# Sequence swaps in a nanobody designed against a Sphingobacterium protein

The target is a response regulatory domain-containing protein from Sphingobacterium.

Target sequence: MKKTIVVCDDDKEILNAFSLVLENHYTIVISVANSLVLTEVLDTMNADILFLDIHMHARNGDMILRDLKSSAKYDKLPVIMMSGHIDGRRISLECGAEGFLAKPFELTDLENYIRRFVYESES

Starting nanobody, numbered sequentially along the chain: QVQLQESGGGLVQPGGSLRLSCAASGFTFSSSYMYWVRQAPEKGLEWVSTISNDGGNTYYKDSVKGRFTVSRDNAKNTLYLQMNSLKPEDAAQYYCAKVDGITIGGRVIGPDFDYRGQGTQVTVSS

Computed backbone of the complex, before any changes:
Amino acid sequence: MKKTIVVCDDDKEILNAFSLVLENHYTIVISVANSLVLTEVLDTMNADILFLDIHMHARNGDMILRDLKSSAKYDKLPVIMMSGHIDGRRISLECGAEGFLAKPFELTDLENYIRRFVYESES
Amino acid sequence: QVQLQESGGGLVQPGGSLRLSCAASGFTFSSSYMYWVRQAPEKGLEWVSTISNDGGNTYYKDSVKGRFTVSRDNAKNTLYLQMNSLKPEDAAQYYCAKVDGITIGGRVIGPDFDYRGQGTQVTVSS
């Protein structure tokens, strides 16, 4: 079965990078540029992992993550937060994220999160 | 053709109430998430509320939580926003909006809503 990776970031360069690096025969990447529709995307798709930017114009990722973690439907969805801001790591920990990617990030760090939370957890 | 038409705006005093309606046609309303957004002069679009297709899940911007209630009547193809305890910062043009359906296969869901109506003006003044 293909694994579904959702990435939510209003920076199209980030979204393009995720698609180019991660989309393959075994993986579907859903790129969400508008954070306001993220819950509709998650309700429609069976996401295996979410990569979520903190600072977005429409709705910030820390507010979204708090809603997701308080929901019985999504409290077990692995969420990796992303930020180029100095306090992004602290915000991610306080919101209960499973991991953090400081921007700019190495592609190996991104792939390690996928392996850890999508493939190594499937058994 | 997707059509969305907002109504129910007006002038109220601080602490007053208004009920907005959005008449929808040209799509299967009961299958679509619906959104309320607003725009004040010289500001960008601001999200207010979201409601799931069956009305089972509702979400609100923090500053309107407890004051605003989104609802829908899928038999009448109508979306509602009940606004209570209105404040001057709530004054804006209010729009209902939707995106096209989510498709399987790695689609990019864009930065904007695909459809919105012409809006209805809410003015709050003493």

Every structure and binding outcome here comes from computer prediction, not from measurement.

## Tyr33→Lys

True or false: Tyr33→Lys would cost the nanobody some of its predicted binding? True, and the loss is large.

Tyr33, in the binder's CDR1 loop, rests against Glu40 and Asp43 on a target helix and hydrogen-bonds to Asp43. Lysine might seem a natural partner for those acids, but the mutant has no reliable placement on the target. A flexible, charged chain apparently cannot stand in for the ring and its hydroxyl. The starting design remains the parent sequence, the best so far and the base for further swaps.

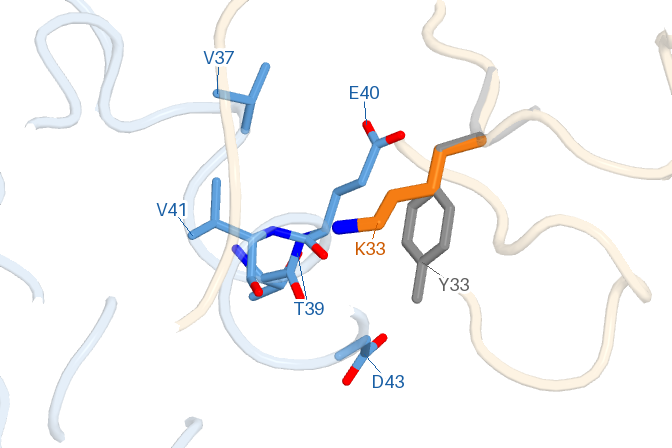
Tyr33→Lys laid onto the parent's pose, with the old side chain gray, the new one orange, and target Val37, Thr39, Glu40, Val41 and Asp43 blue. Dashes in these pictures mark polar contacts in a single prediction; only those that persist from model to model count as bonds in the text.

## Tyr33→Leu + Ile104→Arg

Is Tyr33→Leu + Ile104→Arg good or bad for predicted binding? Very bad.

Leucine keeps position 33 hydrophobic but cannot hydrogen-bond to target Asp43. In CDR3, arginine puts a charge where Ile104 lay against target Met45. No trustworthy complex emerges, and either swap or both could be responsible. Neither is kept.

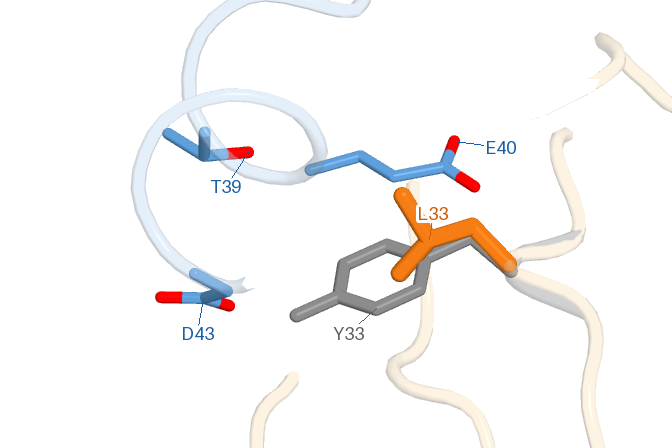
Tyr33→Leu overlaid on the parent's pose, beside target Thr39, Glu40 and Asp43.

## Tyr35→Arg

How does predicted affinity change with Tyr35→Arg? It falls.

Tyr35 in CDR1 touches the target's Val37 and hydrogen-bonds to its Glu40. Arginine could in principle pair with that glutamate, but the mutant's position on the target is uncertain. The spot probably suits a flat ring better than a long, charged chain, and the tyrosine stays.

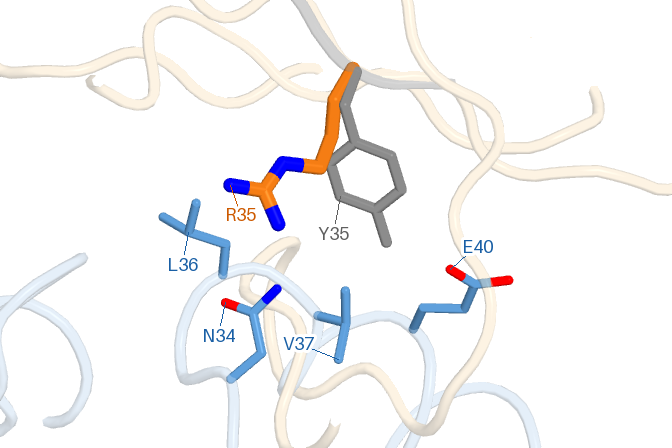
Tyr35→Arg superimposed on the parent's pose, with target Asn34, Leu36, Val37 and Glu40.

## Asn53→Arg

How does Asn53→Arg look for binding? Promising: predicted binding improves.

Asn53 in CDR2 has no consistent contact with the target. The longer arginine reaches the target helix, forming a salt bridge with Asp43 and a hydrogen bond to Thr44. The positive charge likely helps here because it meets an acidic surface from a position that had no contact to give up. This mutant becomes the parent sequence.

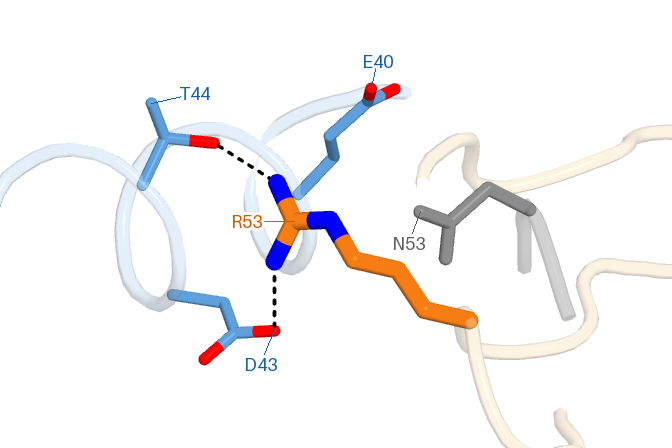
Asn53→Arg next to target Glu40, Asp43 and Thr44.

## Tyr35→Arg alongside Arg53

Is binding enhanced by Tyr35→Arg now that the binder carries Arg53? No, it is predicted to be greatly diminished.

In this parent, Tyr35 still hydrogen-bonds to target Glu40, and replacing it again leaves no convincing bound arrangement. Arginine's different fates at binder positions 35 and 53 suggest that a nearby acid is not enough: geometry matters, as does the residue being displaced. The swap is dropped.

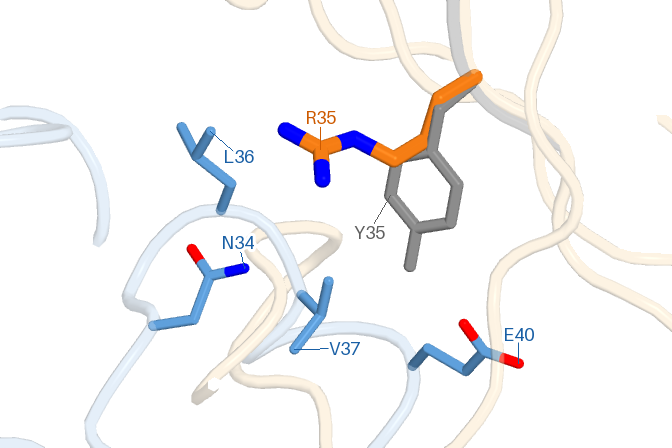
Tyr35→Arg laid onto the pose of the Arg53 parent, near target Asn34, Leu36, Val37 and Glu40.

## Gly101→Leu

True or false: Gly101→Leu would cost the binder some binding? False; it is predicted to gain.

Gly101 in CDR3 has no side chain and no lasting contact, whereas leucine settles against target Val37, Glu40 and Val41. Covering the valines and the carbon stem of the glutamate plausibly explains the gain.

The rest of the loop adjusts too. Binder Gly106 gains a backbone-to-backbone hydrogen bond with target Ser31, Arg107 hydrogen-bonds to target Asn16, and Val108 meets target Val41, while Ile102 leaves target Glu40. Leu101 joins Arg53 in the parent sequence.

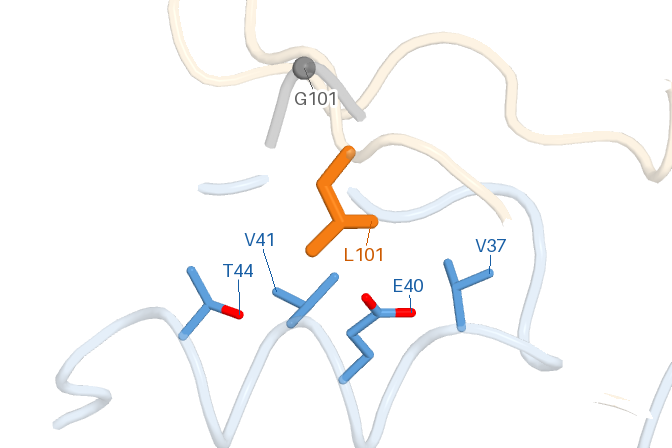
Gly101→Leu among target Val37, Glu40, Val41 and Thr44.

## Val99→Lys + Thr103→Ile

Good or bad for binding: Val99→Lys + Thr103→Ile, both in CDR3? Good, according to the prediction.

Lys99 touches target Val37, as the valine did. Thr103 only grazed target Met45, but isoleucine nestles against both Met45 and Ile30. Elsewhere, binder Tyr35 regains contact with target Val37, and Asp112 gains a backbone hydrogen bond with target Asn34. Binder Leu101 trades target Val37 for Thr44, and Val108 lets go of target Val41.

The better hydrophobic match at 103 is a tempting explanation, but neither swap is tested alone, so the credit cannot be divided. Both enter the parent sequence.

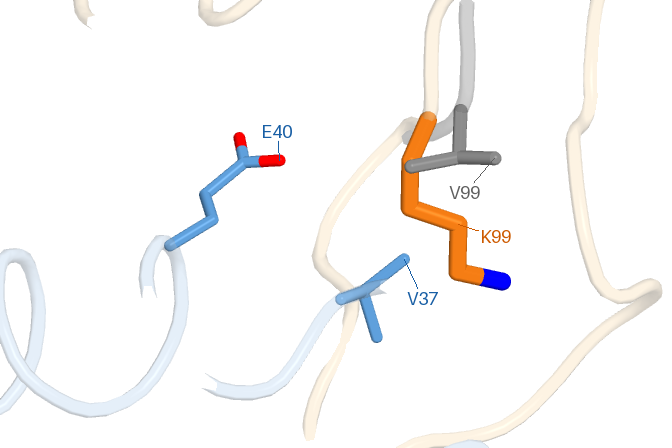
Val99→Lys beside target Val37 and Glu40.

## Tyr33→Ser + Leu101→Asn

What happens to predicted affinity with Tyr33→Ser + Leu101→Asn? It falls steeply.

In the parent, Tyr33 covers target Thr39, Glu40 and Asp43, while Leu101 covers target Glu40, Val41 and Thr44. With small polar residues at both positions, the nanobody cannot be placed with confidence. Losing so much nonpolar surface against one helix is the likely cause, though this mutant cannot separate the two effects. The parent stands.

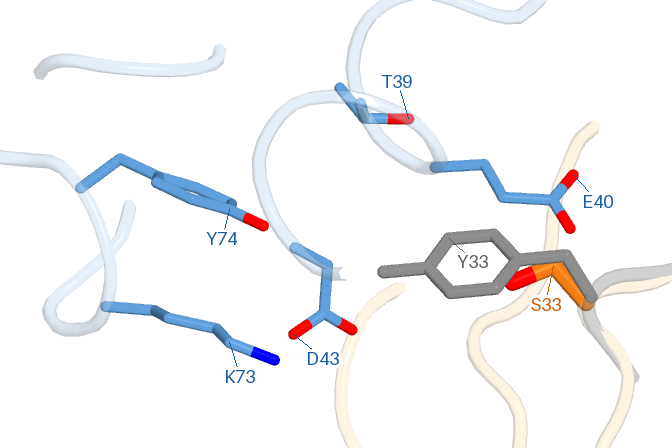
Tyr33→Ser overlaid on the parent's pose, with target Thr39, Glu40, Asp43, Lys73 and Tyr74.

## Tyr35→Val

How does Tyr35→Val look for binding? Very poor; predicted binding deteriorates sharply.

Tyr35 leans on target Val37 and hydrogen-bonds to target Glu40. Valine is hydrophobic but much shorter, with no hydroxyl, and the mutant yields no dependable complex. Together with the arginine results, this suggests that the position needs tyrosine's combination of ring and polar tip. Tyr35 is retained.

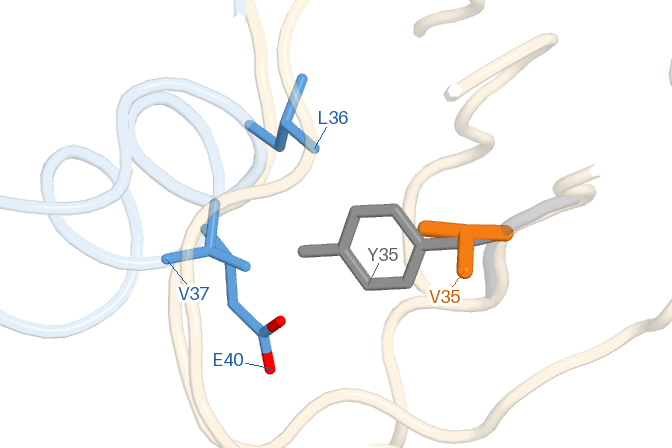
Tyr35→Val superimposed on the parent's pose, near target Leu36, Val37 and Glu40.

## Leu101→Gly

Is binding enhanced by Leu101→Gly? No, predicted binding is diminished.

Returning to glycine removes this position's contacts with target Glu40, Val41 and Thr44. The backbone hydrogen bond between binder Asp112 and target Asn34 also disappears. The leucine evidently still contributes with Lys99 and Ile103 in the loop, so it stays.

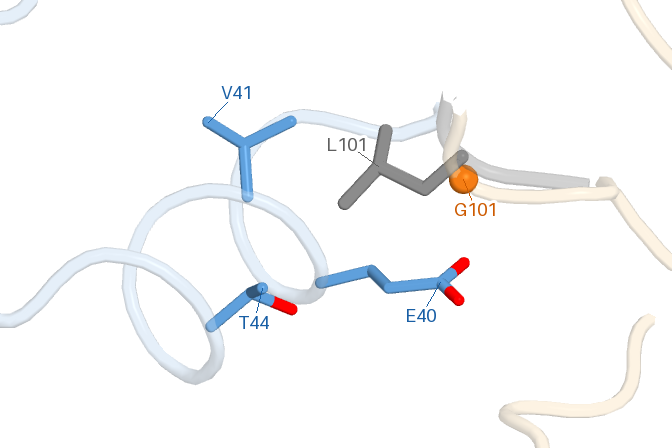
Leu101→Gly facing target Glu40, Val41 and Thr44.

## Ile104→Glu

True or false: Ile104→Glu would cost the binder some of its hold on the target? False; predicted binding is retained at about the same level.

Ile104 touched target Met45 in the starting design, but in the current parent this CDR3 residue has no regular partner, and neither does the glutamate. That probably explains why such a drastic change in chemistry is tolerated. Binder Asp112 loses its backbone hydrogen bond with target Asn34 at no evident cost. With nothing gained, the parent keeps Ile104.

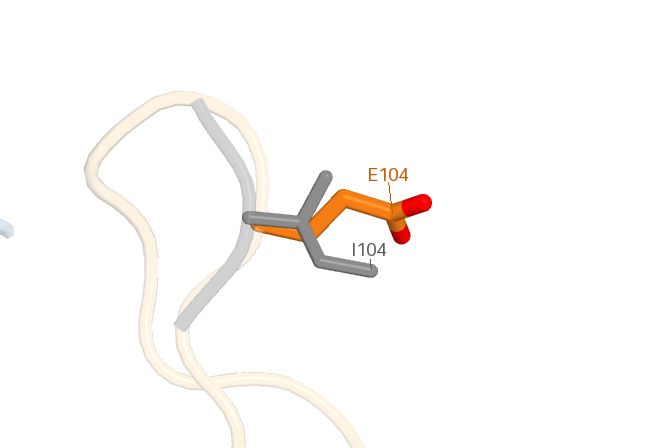
Ile104→Glu, with no target residue close enough to be drawn.

## Gly106→Leu

Is Gly106→Leu good or bad for predicted binding? Bad, by a wide margin.

Gly106 in CDR3 pairs its backbone with that of Ser31, on a target strand. Leucine keeps that hydrogen bond and adds contacts with target Glu23, Ile28 and Ile30, so the contacts alone do not explain the drop. Glycine may allow a backbone shape that leucine strains, or the bulky side chain may crowd the strand. The glycine stays.

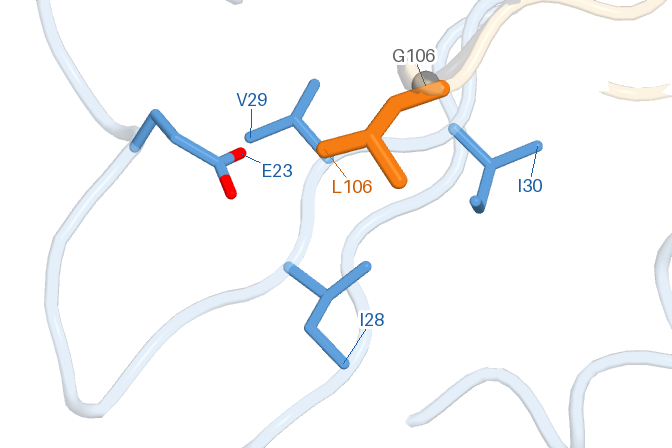
Gly106→Leu alongside target Glu23, Ile28, Val29 and Ile30.

## Leu101→Asn

How does predicted affinity respond to Leu101→Asn on its own? It falls a long way.

Asparagine is close to leucine in size, but polar. Where leucine sat snugly against target Glu40, Val41 and Thr44, it only brushes Val37, Glu40 and Val41. The bond between binder Asp112 and target Asn34 is lost too, though Ile104→Glu tolerated that. The likelier problem is an amide facing a largely nonpolar patch, which seems more costly than having no side chain at all. Leu101 remains.

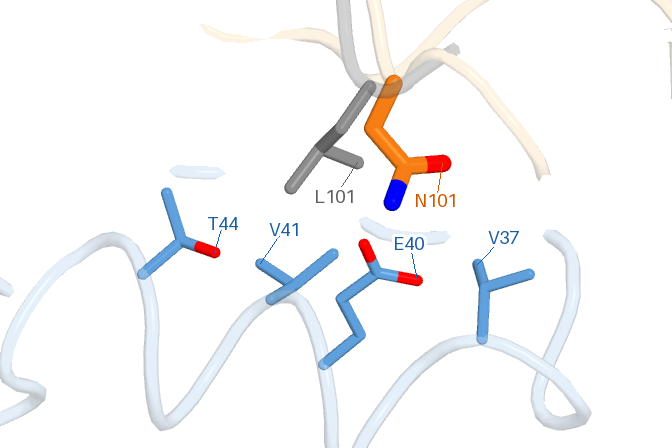
Leu101→Asn with target Val37, Glu40, Val41 and Thr44.

## Tyr33→Thr

What is the outlook for binding with Tyr33→Thr? Poor; modelled binding deteriorates severely.

Threonine has a hydroxyl, but holds it close to the backbone. It is probably too short to reproduce the way tyrosine spans target Thr39, Glu40 and Asp43 while hydrogen-bonding to Asp43. The prediction settles on no credible binding mode, and the parent is unchanged.

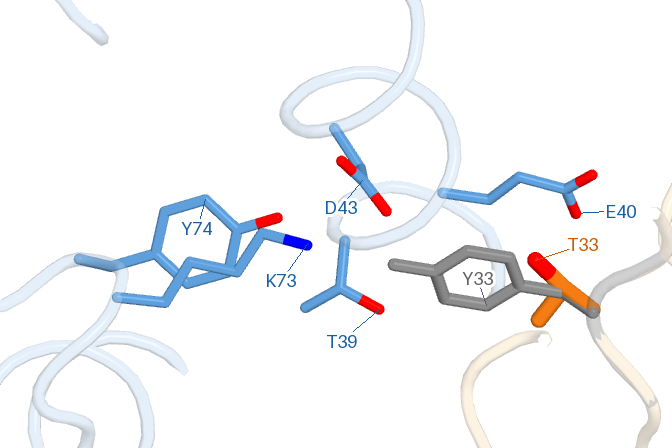
Tyr33→Thr laid onto the parent's pose, beside target Thr39, Glu40, Asp43, Lys73 and Tyr74.

## Leu101→Ile

Is binding enhanced by Leu101→Ile? No, it is predicted to be essentially unaltered.

Isoleucine keeps the contacts with target Glu40 and Val41 but not Thr44, while binder Val108 regains target Val41. Set against glycine and asparagine, this suggests that hydrophobic bulk matters more here than the exact branching. The parent keeps leucine.

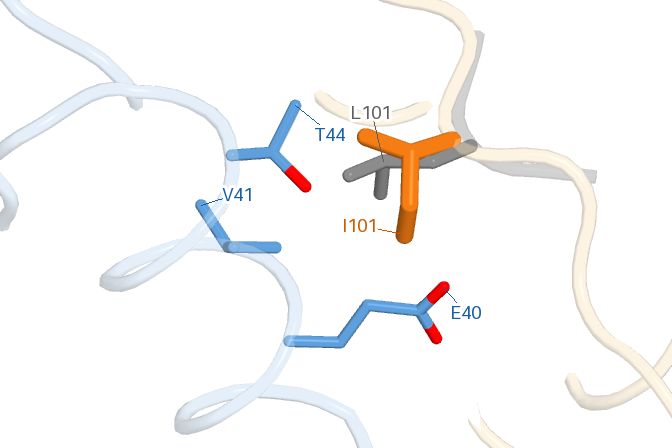
Leu101→Ile next to target Glu40, Val41 and Thr44.

## Asn57→Asp

True or false: Asn57→Asp would cost the nanobody some binding? False; computed binding stays about the same.

Asn57 in CDR2 hydrogen-bonds to Ser71 in a target loop. Aspartate preserves that bond and adds a salt bridge with target Lys73, yet brings no clear benefit. Perhaps the cost of drawing the charged groups away from water offsets their attraction. The swap is not carried forward.

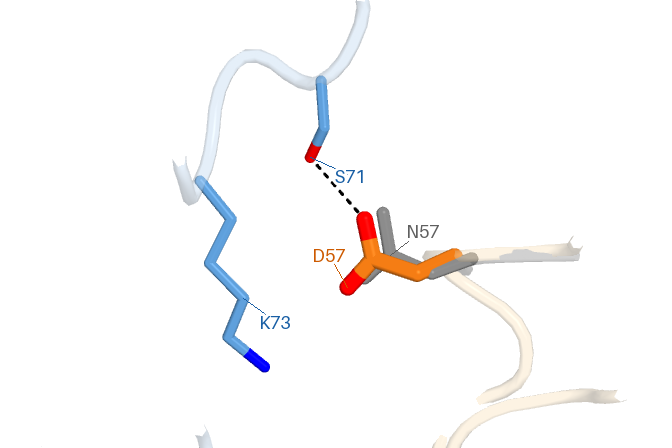
Asn57→Asp near target Ser71 and Lys73.

## Asn53→Arg + Val99→Lys + Gly101→Leu + Thr103→Ile

The best design in the series carries these four swaps. Its predicted binding is far better than that of the starting nanobody, and its interface is modelled with confidence.

Final sequence: QVQLQESGGGLVQPGGSLRLSCAASGFTFSSSYMYWVRQAPEKGLEWVSTISRDGGNTYYKDSVKGRFTVSRDNAKNTLYLQMNSLKPEDAAQYYCAKKDLIIIGGRVIGPDFDYRGQGTQVTVSS

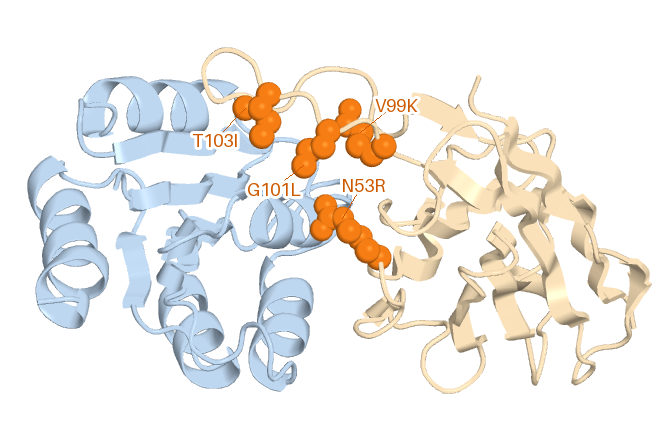
The whole final complex, with the target pale blue, the binder pale orange, and the side chains that differ from the start as orange spheres.

## What this target wants from a binder

The predictions favor a binder that covers the target's helix from Thr39 to Met45, along with nearby Val37. Tyrosines at binder positions 33 and 35 supply both ring contacts and hydrogen bonds, to target Asp43 and Glu40 respectively. Arginine at 53 adds a salt bridge to target Asp43, and position 101 does best with a branched hydrophobic residue, either leucine or isoleucine. Lys99 and Ile103 are favored as a pair, with the isoleucine lying against target Ile30 and Met45.

Beside the helix, the backbones of binder Gly106 and Val108 pair with the target strand at Ser31, and glycine is strongly preferred to leucine at 106. Binder Trp47 and Phe113 also lie against target Leu36, though no swap tests them. There is more freedom at binder positions 104 and 57, which accept glutamate and aspartate respectively.

The predictions argue against replacing either CDR1 tyrosine, even with a positive residue facing the target's acids, and against stripping the side chain from 101, making it polar, or adding bulk at 106. They favor keeping those tyrosines and Gly106 intact, while matching the helix's charge and nonpolar surface from positions that would otherwise leave it untouched.